The target was a rhodanese domain-containing protein from Streptosporangiales, possibly a single domain of it. The site lay along its N-terminal helix and the neighboring loops.

Target sequence: MTPGQARAVAEEFFNGVRPLTQALEVVVYGFKDGYVAWGREPGPEDPFTPPDIAGSGCIVIDGATGAIAIRPLLSPETVAAQWPG

The binder was an antibody Fv, which began without a well-defined position on the target.

Starting VH and VL: VH: EVQLQESGPSLVKPSQTLSLTCSVTGDSVTNNSWSWIRKFPGNKLEYMGYIDHKGNTLYHPSLKSRISITRDTSKNQYYLQLNSVTTEDTATYYCARHKLVYWGQGTSVTVSS VL: DIVLTQSPATLSVTPGDSVSLSCRASQSVEDLLHWYQQKSHESPRLLIKYTDVLLSGIPSRFSGSGSGTDFTLSINSVETEDFGMYFCQQSKQTIYTFGGGTKLEIK

Co-folded model of the target and the binder:
Amino acid sequence: MTPGQARAVAEEFFNGVRPLTQALEVVVYGFKDGYVAWGREPGPEDPFTPPDIAGSGCIVIDGATGAIAIRPLLSPETVAAQWPG
Amino acid sequence: EVQLQESGPSLVKPSQTLSLTCSVTGDSVTNNSWSWIRKFPGNKLEYMGYIDHKGNTLYHPSLKSRISITRDTSKNQYYLQLNSVTTEDTATYYCARHKLVYWGQGTSVTVSS
Amino acid sequence: DIVLTQSPATLSVTPGDSVSLSCRASQSVEDLLHWYQQKSHESPRLLIKYTDVLLSGIPSRFSGSGSGTDFTLSINSVETEDFGMYFCQQSKQTIYTFGGGTKLEIK
């Protein structure tokens, strides 16, 4: 699975039911077993907008199967290091 | 189906203001971000800027002093205004929805005396 | 600005040939590189998003590859309807930029 394929999967997960006016910016982080992806407010529209940490999770996309698992929103390095836990 | 259609003059004199309209059907101008792109002779494409769902705009730095993108939500249209044009503004102008999947057909504008 | 340099400027081929078009970015755009086709008197048509994801309805003979700064659009067995201009575009920056294009023409 490529980063672009993972981005397309994550786009559907975070934005598939959202109106375009509420769409999140999807970010993808690759590691040996797959990808960590999360949504955030679009880039610096307002520098004082709080980060979306407390109200959001992330997903891990299994690179071999494409299966999605929901995880707490931590640094992508931390989420990847704890995977599959 | 989302459709976009450009309209406006095909010929503008130097130093005048170029004004173009994009008419949108199949979506609301308040539900997305909307862009203007132009293609110069020689096939160079330039992203000019956009207006977002809140009405905020972002412009290419080289155009910022001359460009204005606005909208009229009651007509479901958005507009390009380019002031003080020169022959270097001769191009085909396109309107497009954010992510650039849906484009208008394009309108050719010549700047000449 | 991120500069996208496409090469070659022109490809002359016979239907049935396979071709590769190059796009190089002046700095990394990650996977945020997209490919468009533009035929004479038409608007650009998005073929591939995010480097290698084909849009619905695009023939499987089109494929994309690359990452970071080096990207390739491949057409396996060119058909007569494939002739025209091809552009790459980056969305890493808020202000998008396009490559200078590659003209695919019949030999």

All structures and binding changes here came from a computational model of the interface, and none was measured. Numbering runs sequentially along each chain. Antibody residues are marked VH or VL, and unmarked residues are the target's. Each mutant was compared with its parent, the best design up to that point.

The first mutant changed VH asparagine 32 to aspartate and serine 33 to arginine in CDR-H1, and VH aspartate 52 to asparagine in CDR-H2. None of the old residues had assignable contacts. The mutations appeared to enhance predicted binding, and this became the parent. VH Asp32 rested against Leu20, while VH Arg33 and Asn52 grazed Asp46. Adding positive charge and removing negative charge near an acidic loop may have helped.

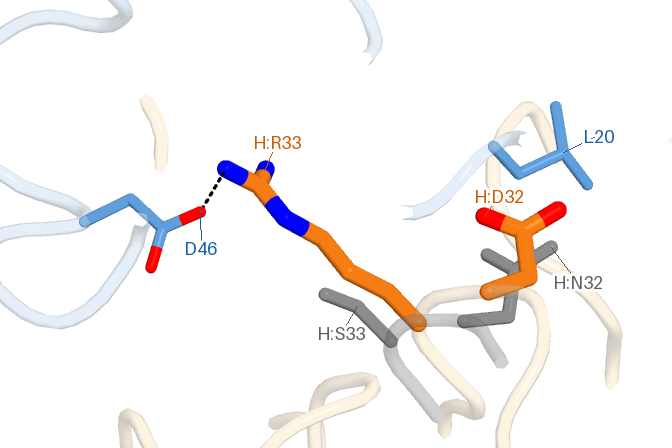
VH asparagine 32 to aspartate and serine 33 to arginine near Leu20 and Asp46, with old side chains gray, new ones orange and target residues blue. Throughout, dashed lines are the polar contacts of just the one model drawn; a bond that most other predictions lack is treated as absent in the text.

Next came VH histidine 53 to asparagine and VL aspartate 31 to tyrosine. The histidine lay against Thr21, and the aspartate, in CDR-L1, touched Pro3 and Gly4 and formed a salt bridge with Arg7. The modeled hold on the target was much looser. The Fv could no longer be placed reliably, so no new contacts could explain why.

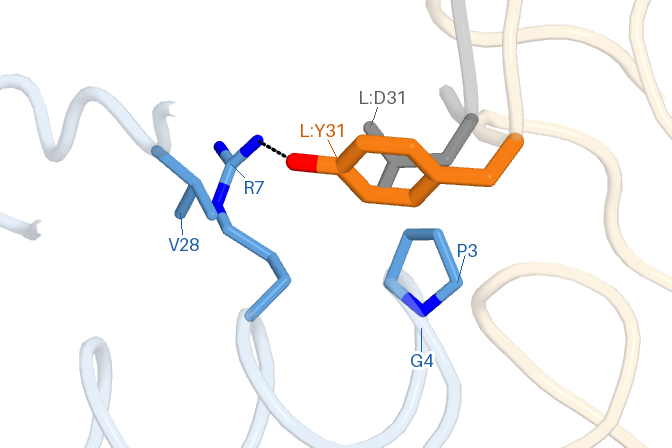
VL aspartate 31 to tyrosine, with Pro3, Gly4, Arg7 and Val28.

VL aspartate 31 to tyrosine was then paired with VH lysine 99 to arginine in CDR-H3. These residues formed salt bridges with Arg7 and Glu11, respectively. The outcome was a large predicted loss of binding, again with no settled pose. Disturbing two ion pairs at once may have been too much for this parent.

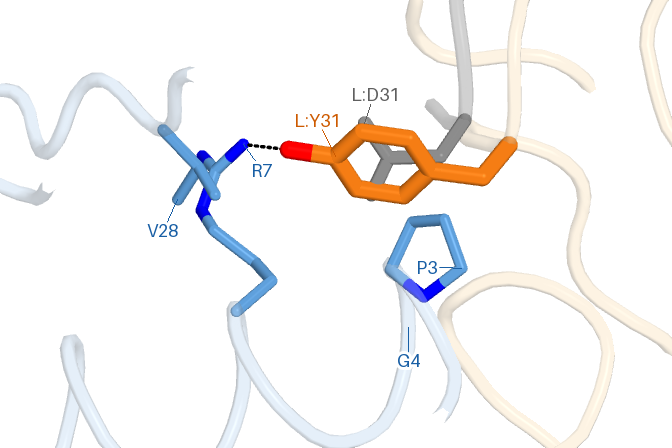
VL aspartate 31 to tyrosine beside Pro3, Gly4 and Arg7.

Another mutant combined VH histidine 53 to asparagine with VH lysine 99 to arginine, altering the residues that met Thr21 and Glu11. It appeared to impair modeled binding, though less severely. Its pose was also uncertain. Since each of these mutations had been tested only in pairs, none could be blamed individually.

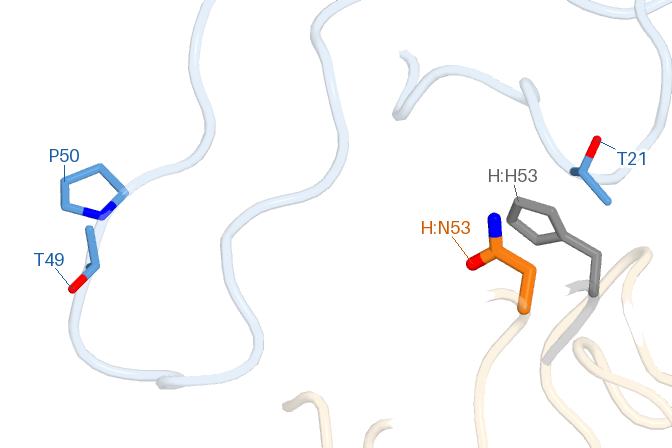
VH histidine 53 to asparagine, with Thr21, Thr49 and Pro50.

VL aspartate 31 to tyrosine, replacing the partner of Arg7, was next joined by VL leucine 55 to glutamate, at a CDR-L2 position without steady contacts. The predicted hold was tighter, and both were carried forward. VL Tyr31 covered Pro3, Gly4 and Arg7, while VL Glu55 stayed clear of the target. The pose shifted: VH Tyr50 and Asn52 gained hydrogen bonds to Glu45, VH His53 moved from Thr21 to Gln22, and contacts with Leu20 and Phe48 disappeared. The new arrangement may have repaid the lost salt bridge.

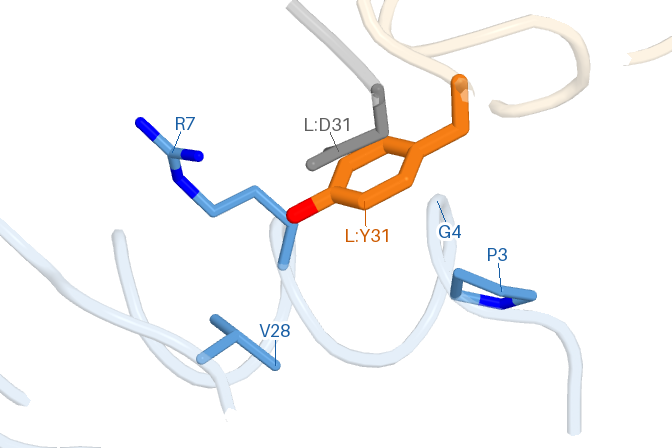
VL aspartate 31 to tyrosine near Pro3, Gly4, Arg7 and Val28.

VH histidine 53 to asparagine returned, with VH valine 101 to methionine and VL threonine 94 to serine. The histidine now touched Gln22 and Pro42, and the other two had no steady contacts. The result was a computed gain in binding, and a new parent. VH Asn53 hydrogen-bonded to Gln22 and VH Lys99 to the Leu24 backbone, although VH Arg33 lost a salt bridge to Glu45. The other two new residues remained out of contact. Pairing of two amides plausibly helped, now that the shift had brought Gln22 within reach.

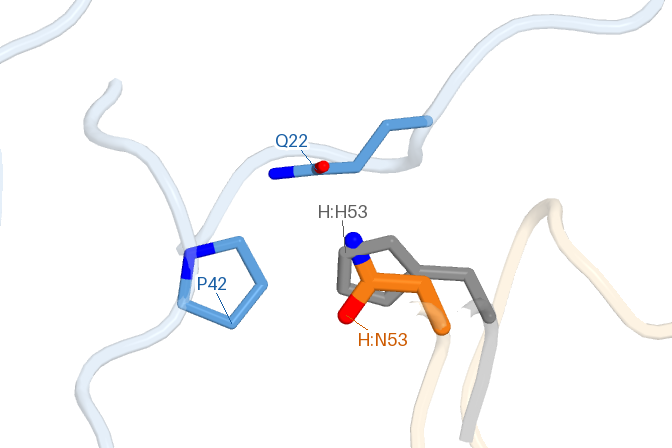
VH histidine 53 to asparagine, with Gln22 and Pro42.

The next mutant carried VH arginine 97 to tryptophan and VL aspartate 52 to lysine. The arginine sat near the like-charged Arg18, and the aspartate hydrogen-bonded to Thr2. Predicted binding was severely impaired, and no dependable pose remained. Any relief of repulsion was perhaps outweighed by tryptophan's bulk or the loss of an acceptor for Thr2.

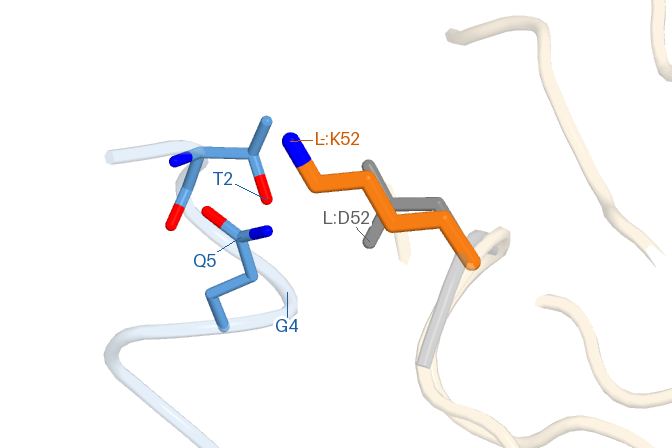
VL aspartate 52 to lysine, overlaid on the parent's pose near Thr2, Gly4 and Gln5.

VH asparagine 31 to leucine was tested with VH leucine 58 to tyrosine. The asparagine touched Leu20 and shared a main-chain hydrogen bond with Ala23, while the leucine only brushed Glu45. The modeled grip became far looser. VH Leu31 lay against Leu20 and Thr21, with a backbone hydrogen bond to Arg18, and VH Tyr58 bonded to the Glu45 backbone. However, the bonds to Ala23 and from VH Lys99 to Leu24 were gone, suggesting that alignment with this stretch mattered more than added contacts.

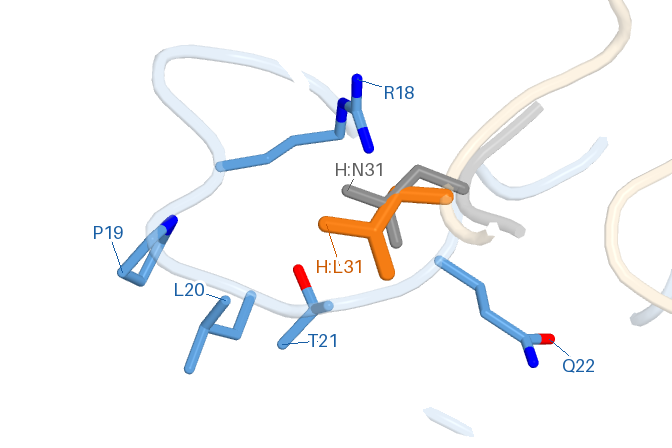
VH asparagine 31 to leucine beside the loop from Arg18 to Gln22.

VH asparagine 31 to valine came with VH threonine 57 to asparagine and VL aspartate 52 to histidine. The old residues met Leu20 and Ala23, the edge of Glu45, and Thr2, respectively. The outcome was a large loss of computed binding, with the pose unresolved. Two hydrogen-bonding positions had changed together, and either could have been responsible.

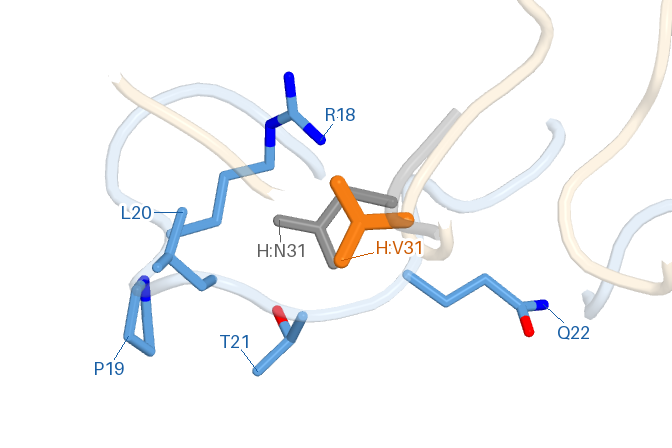
VH asparagine 31 to valine, superimposed on the parent's pose beside Arg18 through Gln22.

VH asparagine 53 to tyrosine was combined with VL tyrosine 50 to alanine and VL valine 53 to isoleucine. The asparagine bonded to Gln22. On the helix, the tyrosine spanned Gly4, Arg7, Ala8 and Glu11, and the valine met Gly4, Gln5 and Ala8. Modeled binding appeared greatly impaired, and the Fv had no clear placement. Glycine and alanine expose a shallow helix face that a ring covers well, so removing the ring was a likely contributor.

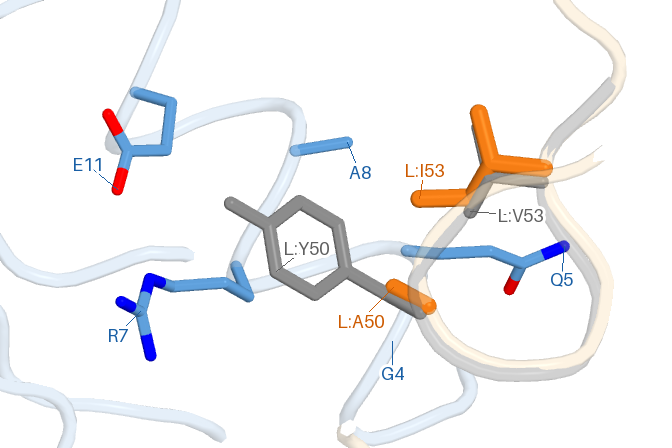
VL tyrosine 50 to alanine and valine 53 to isoleucine, laid on the parent's pose with Gly4, Gln5, Arg7, Ala8 and Glu11.

Then came VH aspartate 32 to tryptophan and VH asparagine 56 to tyrosine. The aspartate formed a salt bridge with Arg18, and the asparagine skimmed Glu45. The predicted hold was much weaker. The rings reached Ala23 and Pro44, but VH Asn31 traded its main-chain bond with Ala23 for a side-chain one. VH Asn52 lost its bond to Glu45, and VH Lys99 left Leu24 and approached the like-charged Arg7. The added bulk probably displaced these polar neighbors.

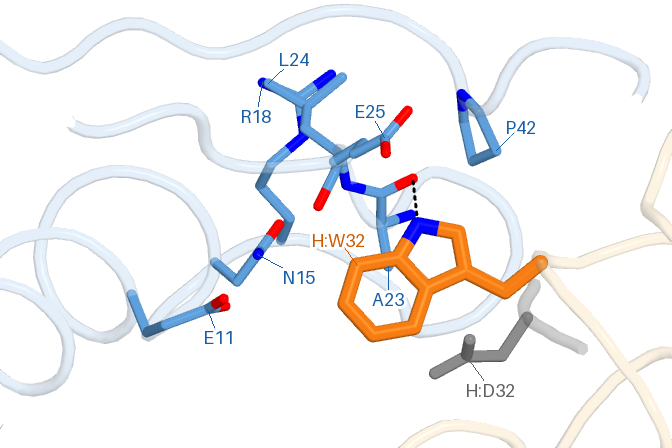
VH aspartate 32 to tryptophan, with Glu11, Asn15, Arg18 and Ala23.

VH asparagine 52 to tyrosine and VH lysine 99 to tyrosine replaced a hydrogen-bond partner of Glu45 and a residue linking Glu11 with the Leu24 backbone. The result was a steep predicted loss of binding. VH Tyr52 only grazed Pro42 and Gly43, while VH Tyr99 offered Glu11 a neutral hydrogen bond. Losing the Glu45 bond or the positive charge could have accounted for it.

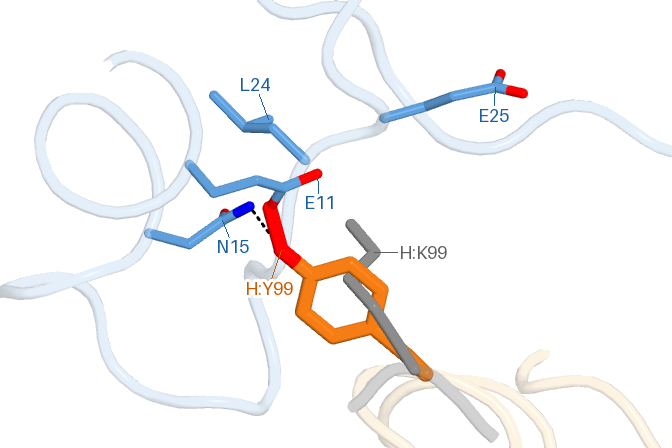
VH lysine 99 to tyrosine, with Glu11, Asn15, Leu24 and Glu25.

VH asparagine 31 to arginine and VH asparagine 52 to threonine altered the residues bonded to Ala23 and Glu45. Computed binding appeared badly impaired, with no trustworthy pose. Arginine may have fitted the loop poorly, and threonine may have been too short to reach Glu45.

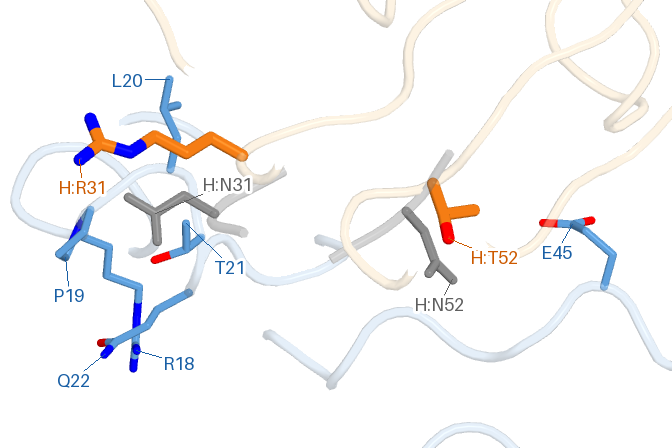
VH asparagine 31 to arginine and asparagine 52 to threonine, with Arg18 through Gln22 and Glu45.

VH lysine 99 to arginine was revisited alongside VH serine 28 to tyrosine. The lysine still bound Glu11 and Leu24, and the serine had no steady partner. The modeled hold was tighter, and this became the parent. VH Arg99 gave up both bonds and lay against Asn15 and Ala23, while VH Tyr28 made no lasting contact. VH Asn31 gained contact with Gln22, and VH Asp32 with Ala23. A closer fit along this loop may have offset the salt bridge, in a setting that arginine's earlier tests lacked.

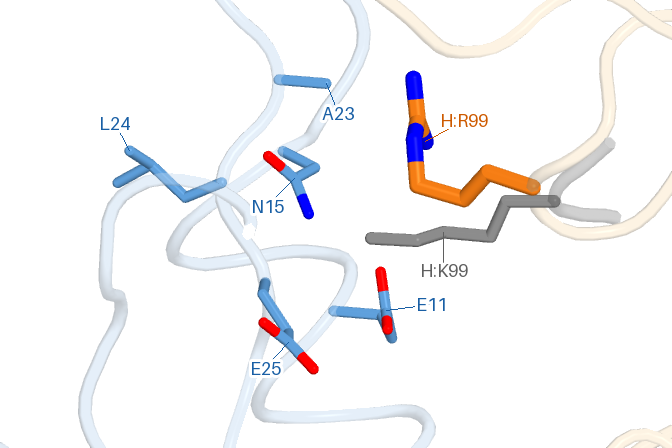
VH lysine 99 to arginine, with Glu11, Asn15, Ala23, Leu24 and Glu25.

VH aspartate 32 to histidine accompanied VL tyrosine 31 to isoleucine and VL aspartate 52 to tyrosine. The VH residue touched Ala23, the tyrosine covered Pro3 and Gly4 and hydrogen-bonded to Arg7, and the VL aspartate bonded to Thr2. The outcome was a large predicted loss, and the pose became indeterminate. Disrupting both bonds at the start of the helix was a plausible cause.

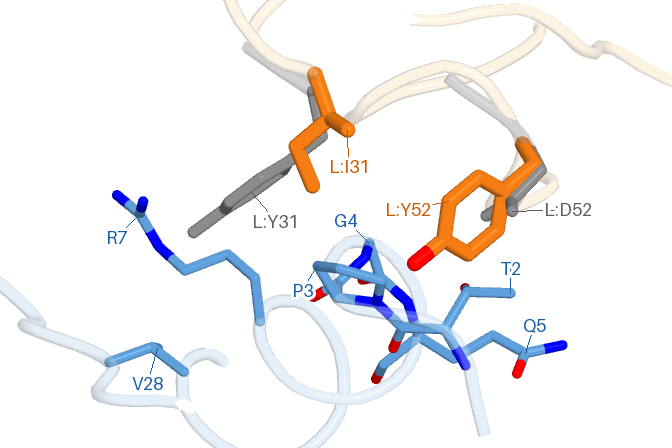
VL tyrosine 31 to isoleucine and aspartate 52 to tyrosine, overlaid on the parent's pose with Thr2, Pro3, Gly4 and Arg7.

Two reversions, VH tyrosine 28 to serine and VH aspartate 32 to asparagine, were combined with VL serine 91 to aspartate. Only the VH aspartate had a steady contact, with Ala23. Modeled binding appeared strongly impaired. The pose moved, leaving VH Asn32 just brushing Leu20 and the other two still out of contact. VH Asn31 lost Gln22 and Ala23, and VH Asn53 lost its bond to Gln22. Slipping off this loop probably explained the loss, though which mutation caused the slip was unclear.

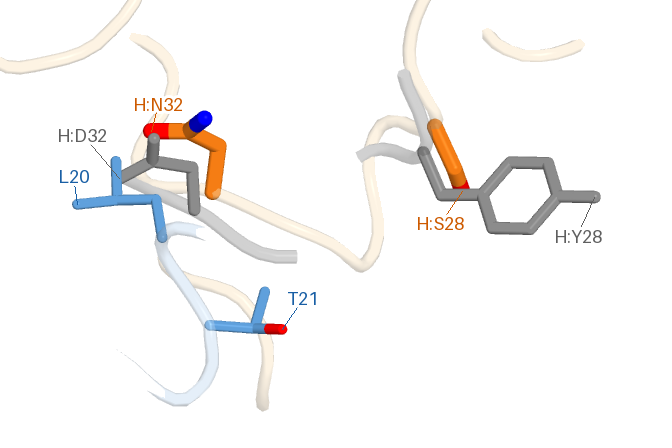
VH aspartate 32 to asparagine and tyrosine 28 to serine near Leu20 and Thr21, with the parent laid onto the new pose.

VH leucine 58 to isoleucine, at a position without steady contacts, was paired with VL tyrosine 31 to leucine, beside Pro3, Gly4 and Arg7. The predicted hold was far looser, and no firm pose emerged. Like isoleucine, leucine offered neither a flat ring nor a polar group for Arg7, which may have mattered.

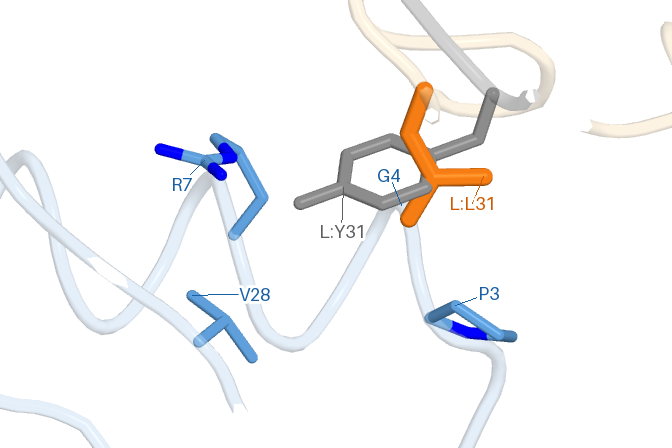
VL tyrosine 31 to leucine, with Pro3, Gly4, Arg7 and Val28.

The best design overall was the mutant that introduced VH Tyr28 and Arg99 together. It also retained VH Asp32, Arg33, Asn52, Asn53 and Met101, and VL Tyr31, Glu55 and Ser94. Its predicted binding was far better than that of the starting Fv, with moderate confidence in the interface.

Final VH and VL: VH: EVQLQESGPSLVKPSQTLSLTCSVTGDYVTNDRWSWIRKFPGNKLEYMGYINNKGNTLYHPSLKSRISITRDTSKNQYYLQLNSVTTEDTATYYCARHRLMYWGQGTSVTVSS VL: DIVLTQSPATLSVTPGDSVSLSCRASQSVEYLLHWYQQKSHESPRLLIKYTDVLESGIPSRFSGSGSGTDFTLSINSVETEDFGMYFCQQSKQSIYTFGGGTKLEIK

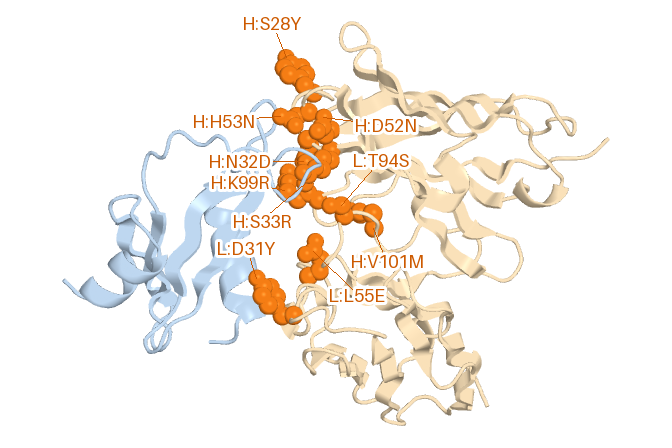
The final complex, with the target pale blue, the binder pale orange and side chains that differ from the start as orange spheres.

The predictions favored a binder that held three patches. On the helix, they favored aromatics with polar tips: VL Tyr31 over Pro3, Gly4 and Arg7, and VL Tyr50 reaching Glu11. Beside these sat the small hydrophobic VL Val53, and VL Asp52 as an acceptor for Thr2. Along Thr21 to Ala23, they favored the compact polar VH Asn31, Asp32 and Asn53, with backbone hydrogen bonds from VH Thr30 and Asn31, and the long, basic VH Arg99 against Asn15 and Ala23. At Glu45, they favored hydrogen-bond donors, VH Tyr50 and Asn52, with a salt bridge from VH Arg33 in the final model.

They disfavored mutants that placed bulky residues at VH 31, 32, 52 or 53, swapped the VL tyrosines for aliphatic residues, or replaced VL Asp52. Because mutations always came in groups, these preferences were inferences, and several mutations that failed in one combination were favored in another.